Mutations in a minibinder against V-type proton ATPase subunit E

A methionine near the C-terminus, set among leucines and valines, marked the helical site on V-type proton ATPase subunit E from Hathewaya addressed by this 63-residue minibinder. All structures and binding effects were computed, not measured.

Target: MSNLENLTSKILEDSKVKAEEILQKAKEEADKILKQKSDSAEAVKKSFIDKAMAEAESKKARIISNAELKGRNIKLKAKQQVIADVYSKAVEELGNMSAEEFKAYLKNNVESLKLSGGEEIILSEKFKSVIDDNMINELKLVRSNDNREIPEGFIIVCKGIEYNFTFEALVASMKKELEHEVASMLFQ

Starting binder: MEEERYELQVRLVASLIVFKISILRGFIPSSDPDDFFKRFFPDVDDDDFDELKEKFDRFRKKL

The two are predicted to dock like this:
Amino acid sequence: MSNLENLTSKILEDSKVKAEEILQKAKEEADKILKQKSDSAEAVKKSFIDKAMAEAESKKARIISNAELKGRNIKLKAKQQVIADVYSKAVEELGNMSAEEFKAYLKNNVESLKLSGGEEIILSEKFKSVIDDNMINELKLVRSNDNREIPEGFIIVCKGIEYNFTFEALVASMKKELEHEVASMLFQ
Amino acid sequence: MEEERYELQVRLVASLIVFKISILRGFIPSSDPDDFFKRFFPDVDDDDFDELKEKFDRFRKKL
Repeated sequence: MSNLENLTSKILEDSKVKAEEILQKAKEEADKILKQKSDSAEAVKKSFIDKAMAEAESKKARIISNAELKGRNIKLKAKQQVIADVYSKAVEELGNMSAEEFKAYLKNNVESLKLSGGEEIILSEKFKSVIDDNMINELKLVRSNDNREIPEGFIIVCKGIEYNFTFEALVASMKKELEHEVASMLFQ
Repeated sequence: MEEERYELQVRLVASLIVFKISILRGFIPSSDPDDFFKRFFPDVDDDDFDELKEKFDRFRKKL
């Protein structure tokens, strides 16, 4: 072989090796870029999924919390309604007392006031006929000229002061004292 | 059934409230708890009445 053919063959071989090295480095850089872009895309995808799952869990927790609060409010309202119904029924049944019971109620409360005499009484419509003039005079009272309708029971007017002995007021005055006992009887 | 049971419970507790108020304010002419209790349950059959009366007596004794 001539020295020129050997030199030419060596130059071609060296150029081929360098070309292969350049292509291999380019492929490695391309692969590196593709991997970086794939990893970045995967991280963005994971971030969106993680955010969506966190938002879903937060929404679920709020829905459950609101349902529990609503359930507690419904139960509280129901208990308050039962208590109100009981006191309303108690007022009604006090209004159904006998004439004799009402006379005792009237007498005991008027005497406890230790009045000077001549005070006015306003009777509710139901009890106007139950209490005759003889009993009113016995208690040293006079029937009021005030014909207003009042809740069941009576009112004593003394020097512009009204002493309210209606059953609604009686039950209302006892609510604080009876509160725990009523709740115990209803909810225990 | 639930509405009827609710109404009876309301009447039972109301009867105890009225009884306690009447004793504390001293205006029941008779202190007989049985006669007083009958006023709240005039329309109840004998079996139901006895059950309600036992509850009334149990709670009344805690007073």

The binder's first helix ran along the site, with Val13 against that methionine, target Met185. The following loop lay near target Tyr105, and Arg39 on the second helix paired with target Glu101. Each design was made from, and compared with, the best design so far.

Design 1, Y6M with F27I, ranked about level with the start. Met6 still touched target Val82 but lacked the tyrosine's hydrogen bond to Asp85. Ile27 kept target Met97 and Tyr105 while losing Leu94 and Ala104. Neither mutation was kept.

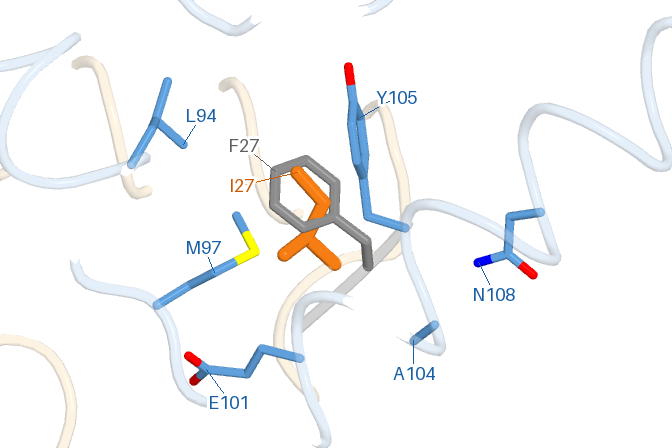
F27I near target Met97 and Tyr105, with the old side chain gray, the new one orange and target residues blue. Dashes in these pictures mark polar contacts in a single prediction; the text goes by what most predictions agree on, which may be fewer bonds.

Design 2, A14K with F59L, was a far poorer predicted binder and could not be placed reliably on the target. Ala14 had sat against target Lys89 and Ala90, and Phe59 against Met185. A lysine at 14 may have brought crowding and charge repulsion.

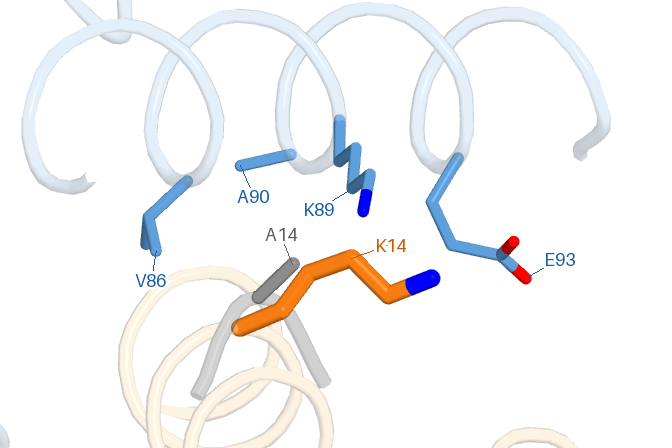
A14K beside target Lys89 and Ala90.

Design 3, F27I alone, left predicted binding essentially unchanged. Position 27 again gave up target Leu94 and Ala104, while binder Ile28 picked up Glu101. The aromatic ring appeared dispensable.

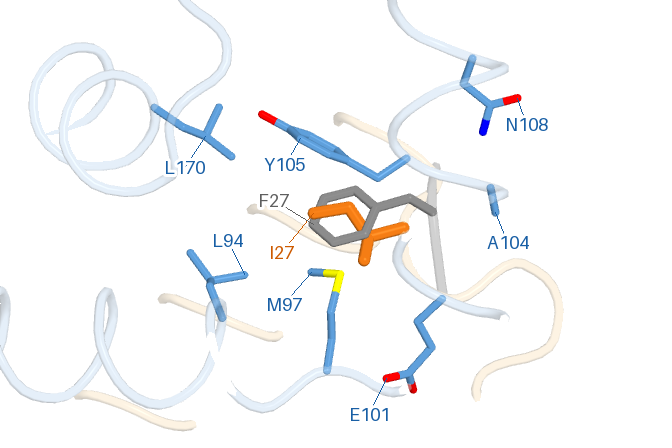
F27I with target Leu94, Met97, Ala104 and Tyr105.

Design 4, K20Y with F59Y, ranked much like the start, which remained the best design so far. Tyr20 traded the lysine's salt bridge with target Glu181 for a hydrogen bond to Glu177 and added contact with Met174. Tyr59, like phenylalanine, rested on Met185.

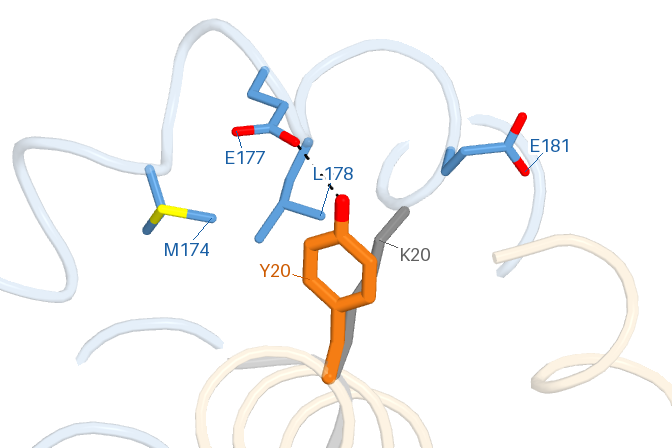
K20Y among target Met174, Glu177, Leu178 and Glu181.

Design 5, R39F, was predicted to impair binding. The salt bridge to target Glu101 disappeared and the phenylalanine only grazed Asn96, suggesting that the positive charge mattered.

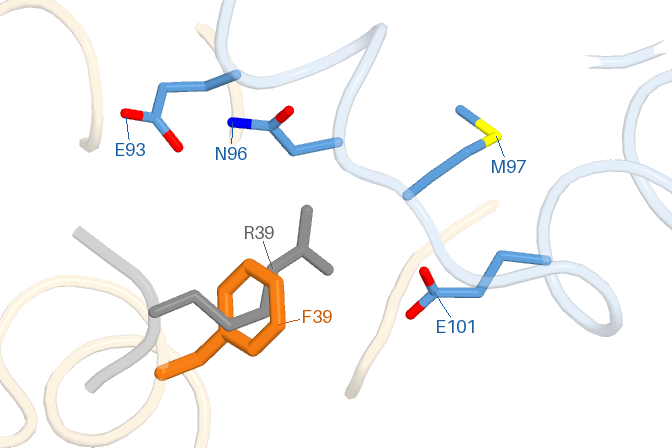
R39F near target Asn96 and Glu101.

Design 6, L16V with F27V, ranked better and became the best design so far. Val16 stayed on target Met185, Val27 retained only Tyr105, and binder Gly26 lost its backbone hydrogen bond to Asn108. These thinner contacts did not explain the gain, and neither mutation was tested alone.

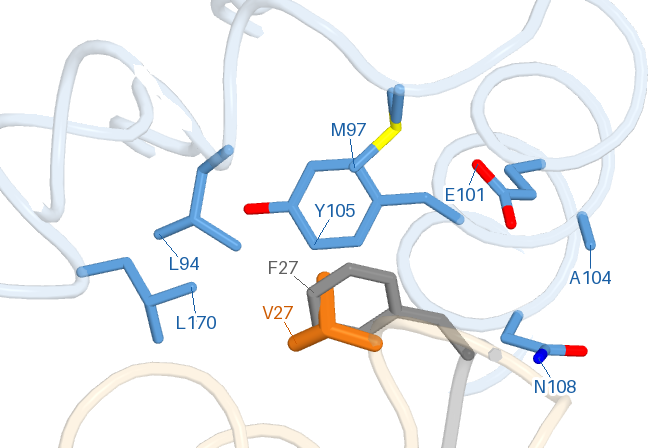
F27V with target Leu94, Met97 and Tyr105.

Design 7, A14I with I28P, gave a predicted loss. Ile14 touched target Val86 in place of Ala90, and Pro28 met Ala104. Binder Tyr6 and Val10 both lost target Asp85, as though the bulkier residue at 14 had nudged the helix, although the proline could have contributed.

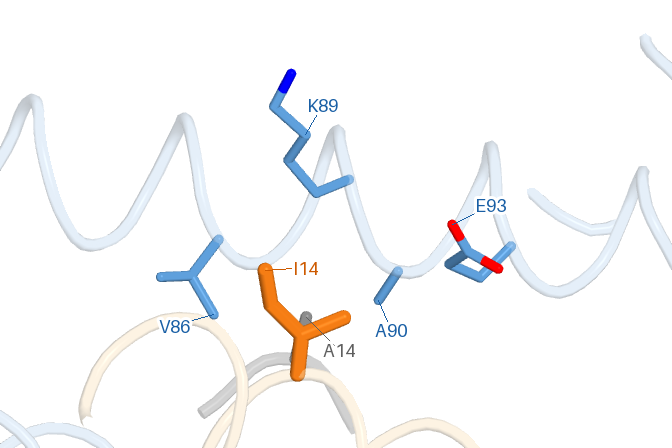
A14I beside target Val86, Lys89 and Ala90.

Design 8, combining E7I, V13L, I17A and V18E, ranked far worse, with no dependable binding mode. Glu7 had made no lasting contact, but Val13, Ile17 and Val18 had covered a largely nonpolar strip including target Val86, Tyr87, Ala90 and Leu94. Shrinking Ile17 and placing a charge at 18 plausibly disrupted that packing.

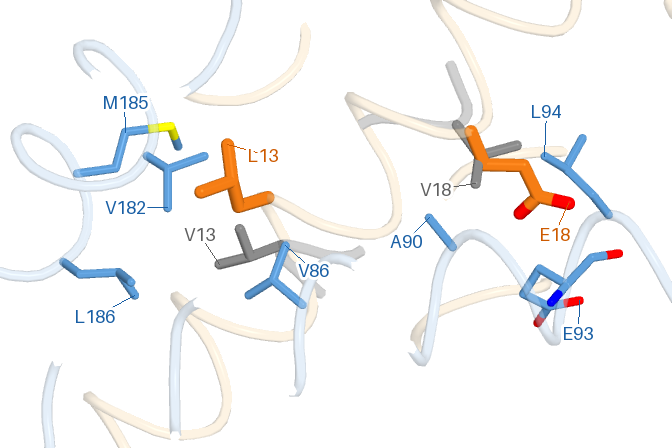
V13L and V18E facing target Val86, Ala90, Leu94 and Met185.

Design 9, F59Y alone, made no appreciable difference to predicted binding and was not kept. Either ring lay against target Met185, and the hydroxyl added no contact.

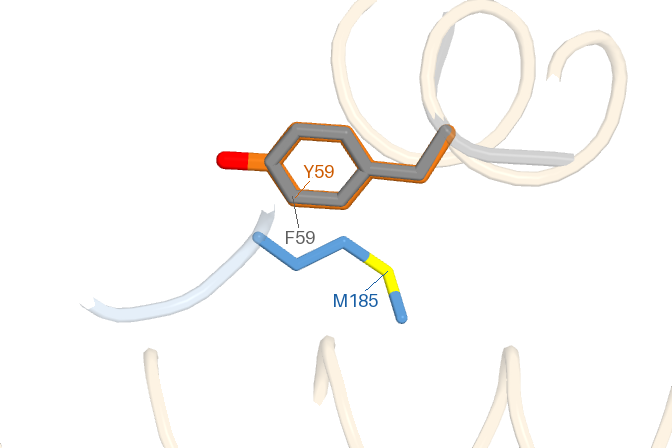
F59Y next to target Met185.

Design 10, with V10A, V16I, L24V and R39E, was predicted to impair binding severely. Ile16 and Val24 kept target Met185 and Met174, respectively, but Ala10 lost the valine's close fit against Asp85, Val86 and Lys89. Glu39 also put a negative charge beside target Glu101, so poorer packing and repulsion may both have counted.

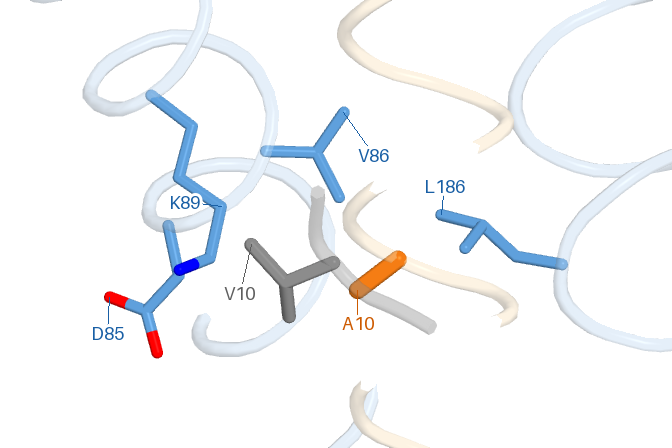
V10A near target Asp85, Val86 and Lys89.

Design 11, E7Q with R39Y, was a poorer predicted binder. Position 7 still had no stable partner, while Tyr39 merely brushed target Asn96. As with R39F, the missing salt bridge to Glu101 was the likely cause.

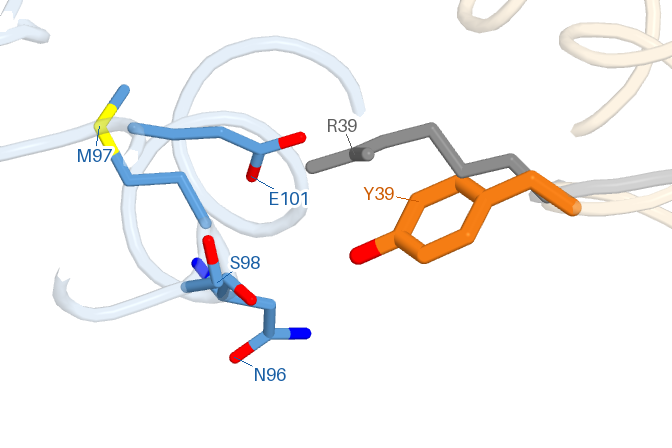
R39Y near target Asn96 and Glu101.

Design 12, V13E with L24Q, ranked worse. Glu13 kept the valine's neighbors, target Val86, Met185 and Leu186, but a carboxylate is costly to bury among such residues. Gln24 largely lost the leucine's contact with target Met174, another possible cost.

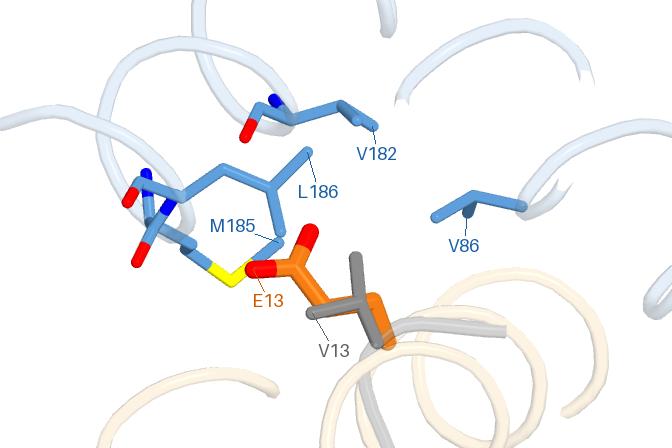
V13E among target Val86, Met185 and Leu186.

Design 13, R25Q, was predicted to improve binding and became the best design so far. Arg25 had simply leaned on target Leu170. Gln25 kept that contact, added Tyr105, and hydrogen-bonded to Asn109 and, through its backbone, to Asn108. Binder Gly26 also regained its bond to Asn108. The shorter, neutral amide seemed to suit this asparagine-lined edge.

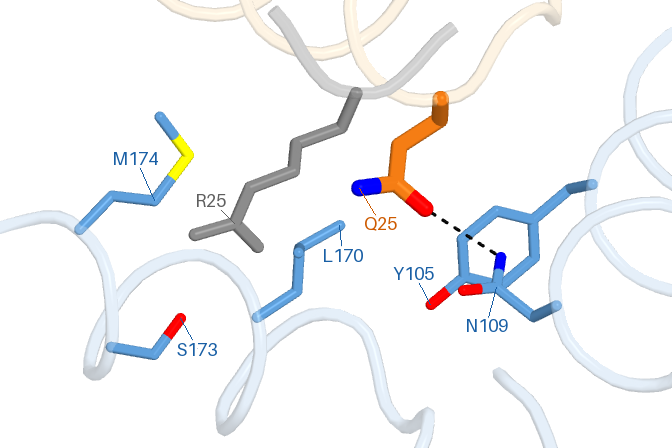
R25Q with target Tyr105, Asn109 and Leu170.

Design 14, V27I with K62M, ranked about the same and was not carried forward. Ile27 touched target Glu101 and Tyr105, as valine had. Met62 settled on Met185, whereas the lysine had only skimmed Glu181 and Ser184, but this brought no clear benefit.

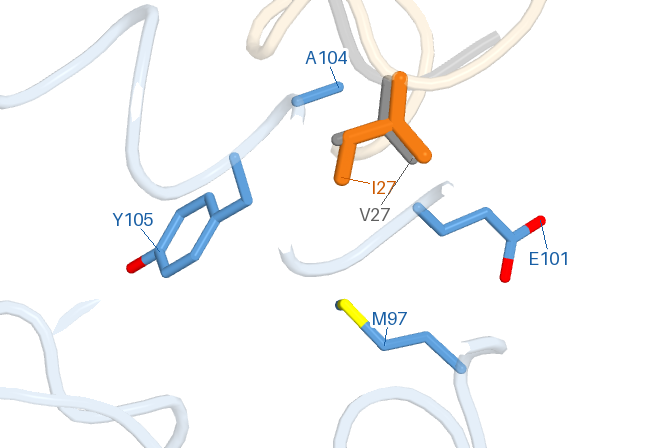
V27I beside target Glu101 and Tyr105.

Design 15, carrying V16F, V18I, I21V and R39L, gave a large predicted loss. Phe16 and Ile18 extended to target Glu181 and Glu93, respectively, but Val21 no longer reached Leu94 and Leu39 could not form the Glu101 salt bridge. Binder Gln9 also lost target Leu186. The broken salt bridge probably accounted for part of the loss.

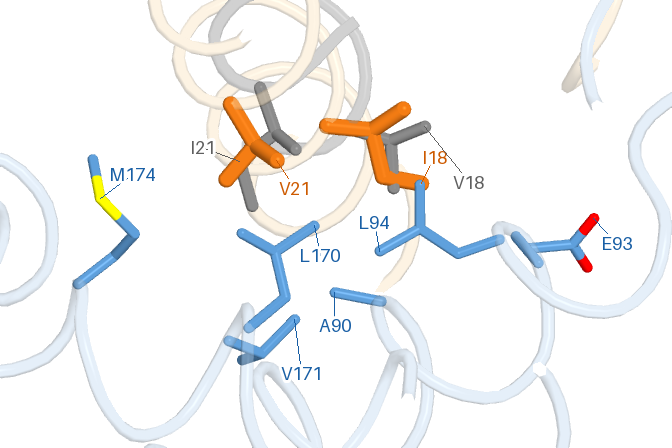
I21V and V18I near target Ala90, Leu94, Leu170 and Met174.

Design 16, with R11M, A14L, I17M and G26L, ranked far worse and yielded no trustworthy complex. Arg11 had hardly touched the target, but Ile17 had fitted against Tyr87, Ala90 and Val182, and the Gly26 backbone had bonded to Asn108. Enlarging Ala14 again accompanied a loss, though reshaping position 17 or stiffening the loop could also have been responsible.

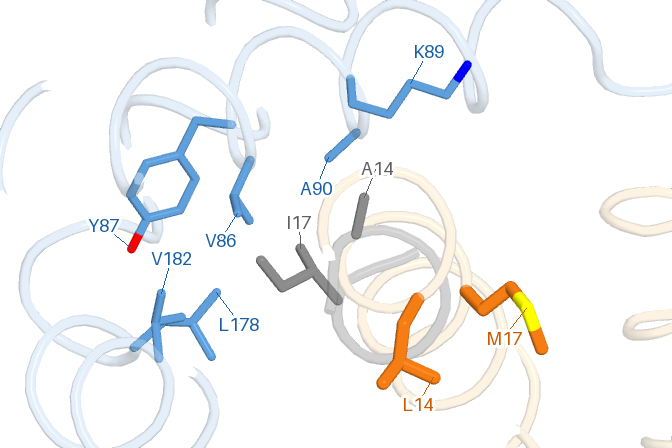
I17M and A14L, overlaid on the earlier design's pose, with target Tyr87, Lys89, Ala90 and Val182.

Design 17, combining K20Y, P29K, F40S and F59Y, was a better predicted binder and became the best design so far. Lys20 had by then lost steady contact, whereas Tyr20 lay on target Met174 and Leu178 and hydrogen-bonded to Glu177. Tyr59 added a hydrogen bond to the Met185 backbone, and binder Lys62 gained one to Ser184. Position 29 remained out of contact, and Ser40 gave up target Glu93. Because the same tyrosines had been neutral in design 4, the gain may have depended on the accompanying or intervening mutations.

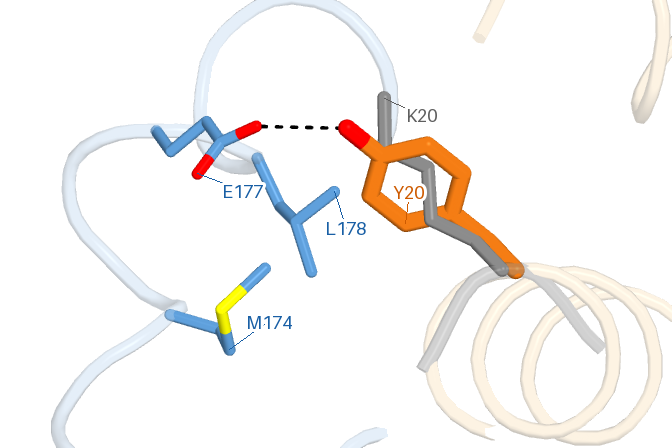
K20Y with target Met174, Glu177 and Leu178.

Design 18, with Y6V, V13A, I21M and L63I, ranked worse. Val6 lost the hydrogen bond to target Asp85 and most contact with Val82, Ala13 lost Leu186, and Ile63 lost Met185. Met21 added target Val171, apparently too little to offset the sparser packing elsewhere.

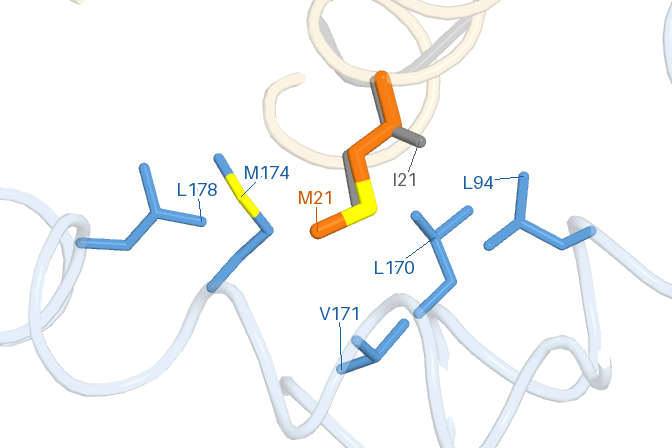
I21M among target Leu170, Val171 and Met174.

Design 17 was the best overall. It carried L16V, K20Y, R25Q, F27V, P29K, F40S and F59Y, and was a far better predicted binder than the start, with a confidently modelled interface.

Final binder: MEEERYELQVRLVASVIVFYISILQGVIKSSDPDDFFKRSFPDVDDDDFDELKEKFDRYRKKL

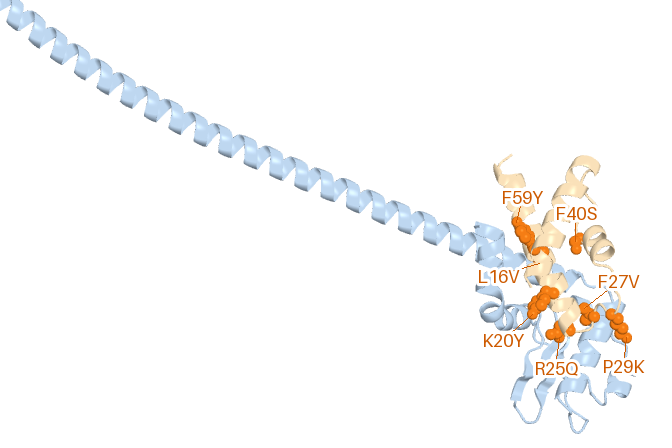
The final complex, with the target pale blue, the binder pale orange and side chains that differ from the start as orange spheres.

The predictions favored a closely fitted nonpolar face on the binder's first helix: Val10, Val13, Ile17, Val18 and Ile21 along the target surface formed by Val86, Tyr87, Ala90, Leu94, Leu170 and Met174, with a small alanine at 14. Binder Val16, Leu63 and an aromatic residue at 59 helped enclose target Met185. At the edges, the clearest preferences were arginine at 39, opposite target Glu101, and glutamine at 25, beside target Asn108 and Asn109. Tyrosine at 20 suited target Met174 and Glu177 in the final combination, and position 27 needed no more than valine.

The changes to avoid were removing or reversing the charge at 39, enlarging Ala14, putting acidic residues at 13 or 18, and shrinking the nonpolar residues of the helix face. Apart from the first, these cautions rested entirely on designs with several mutations, so they were less certain for any single position.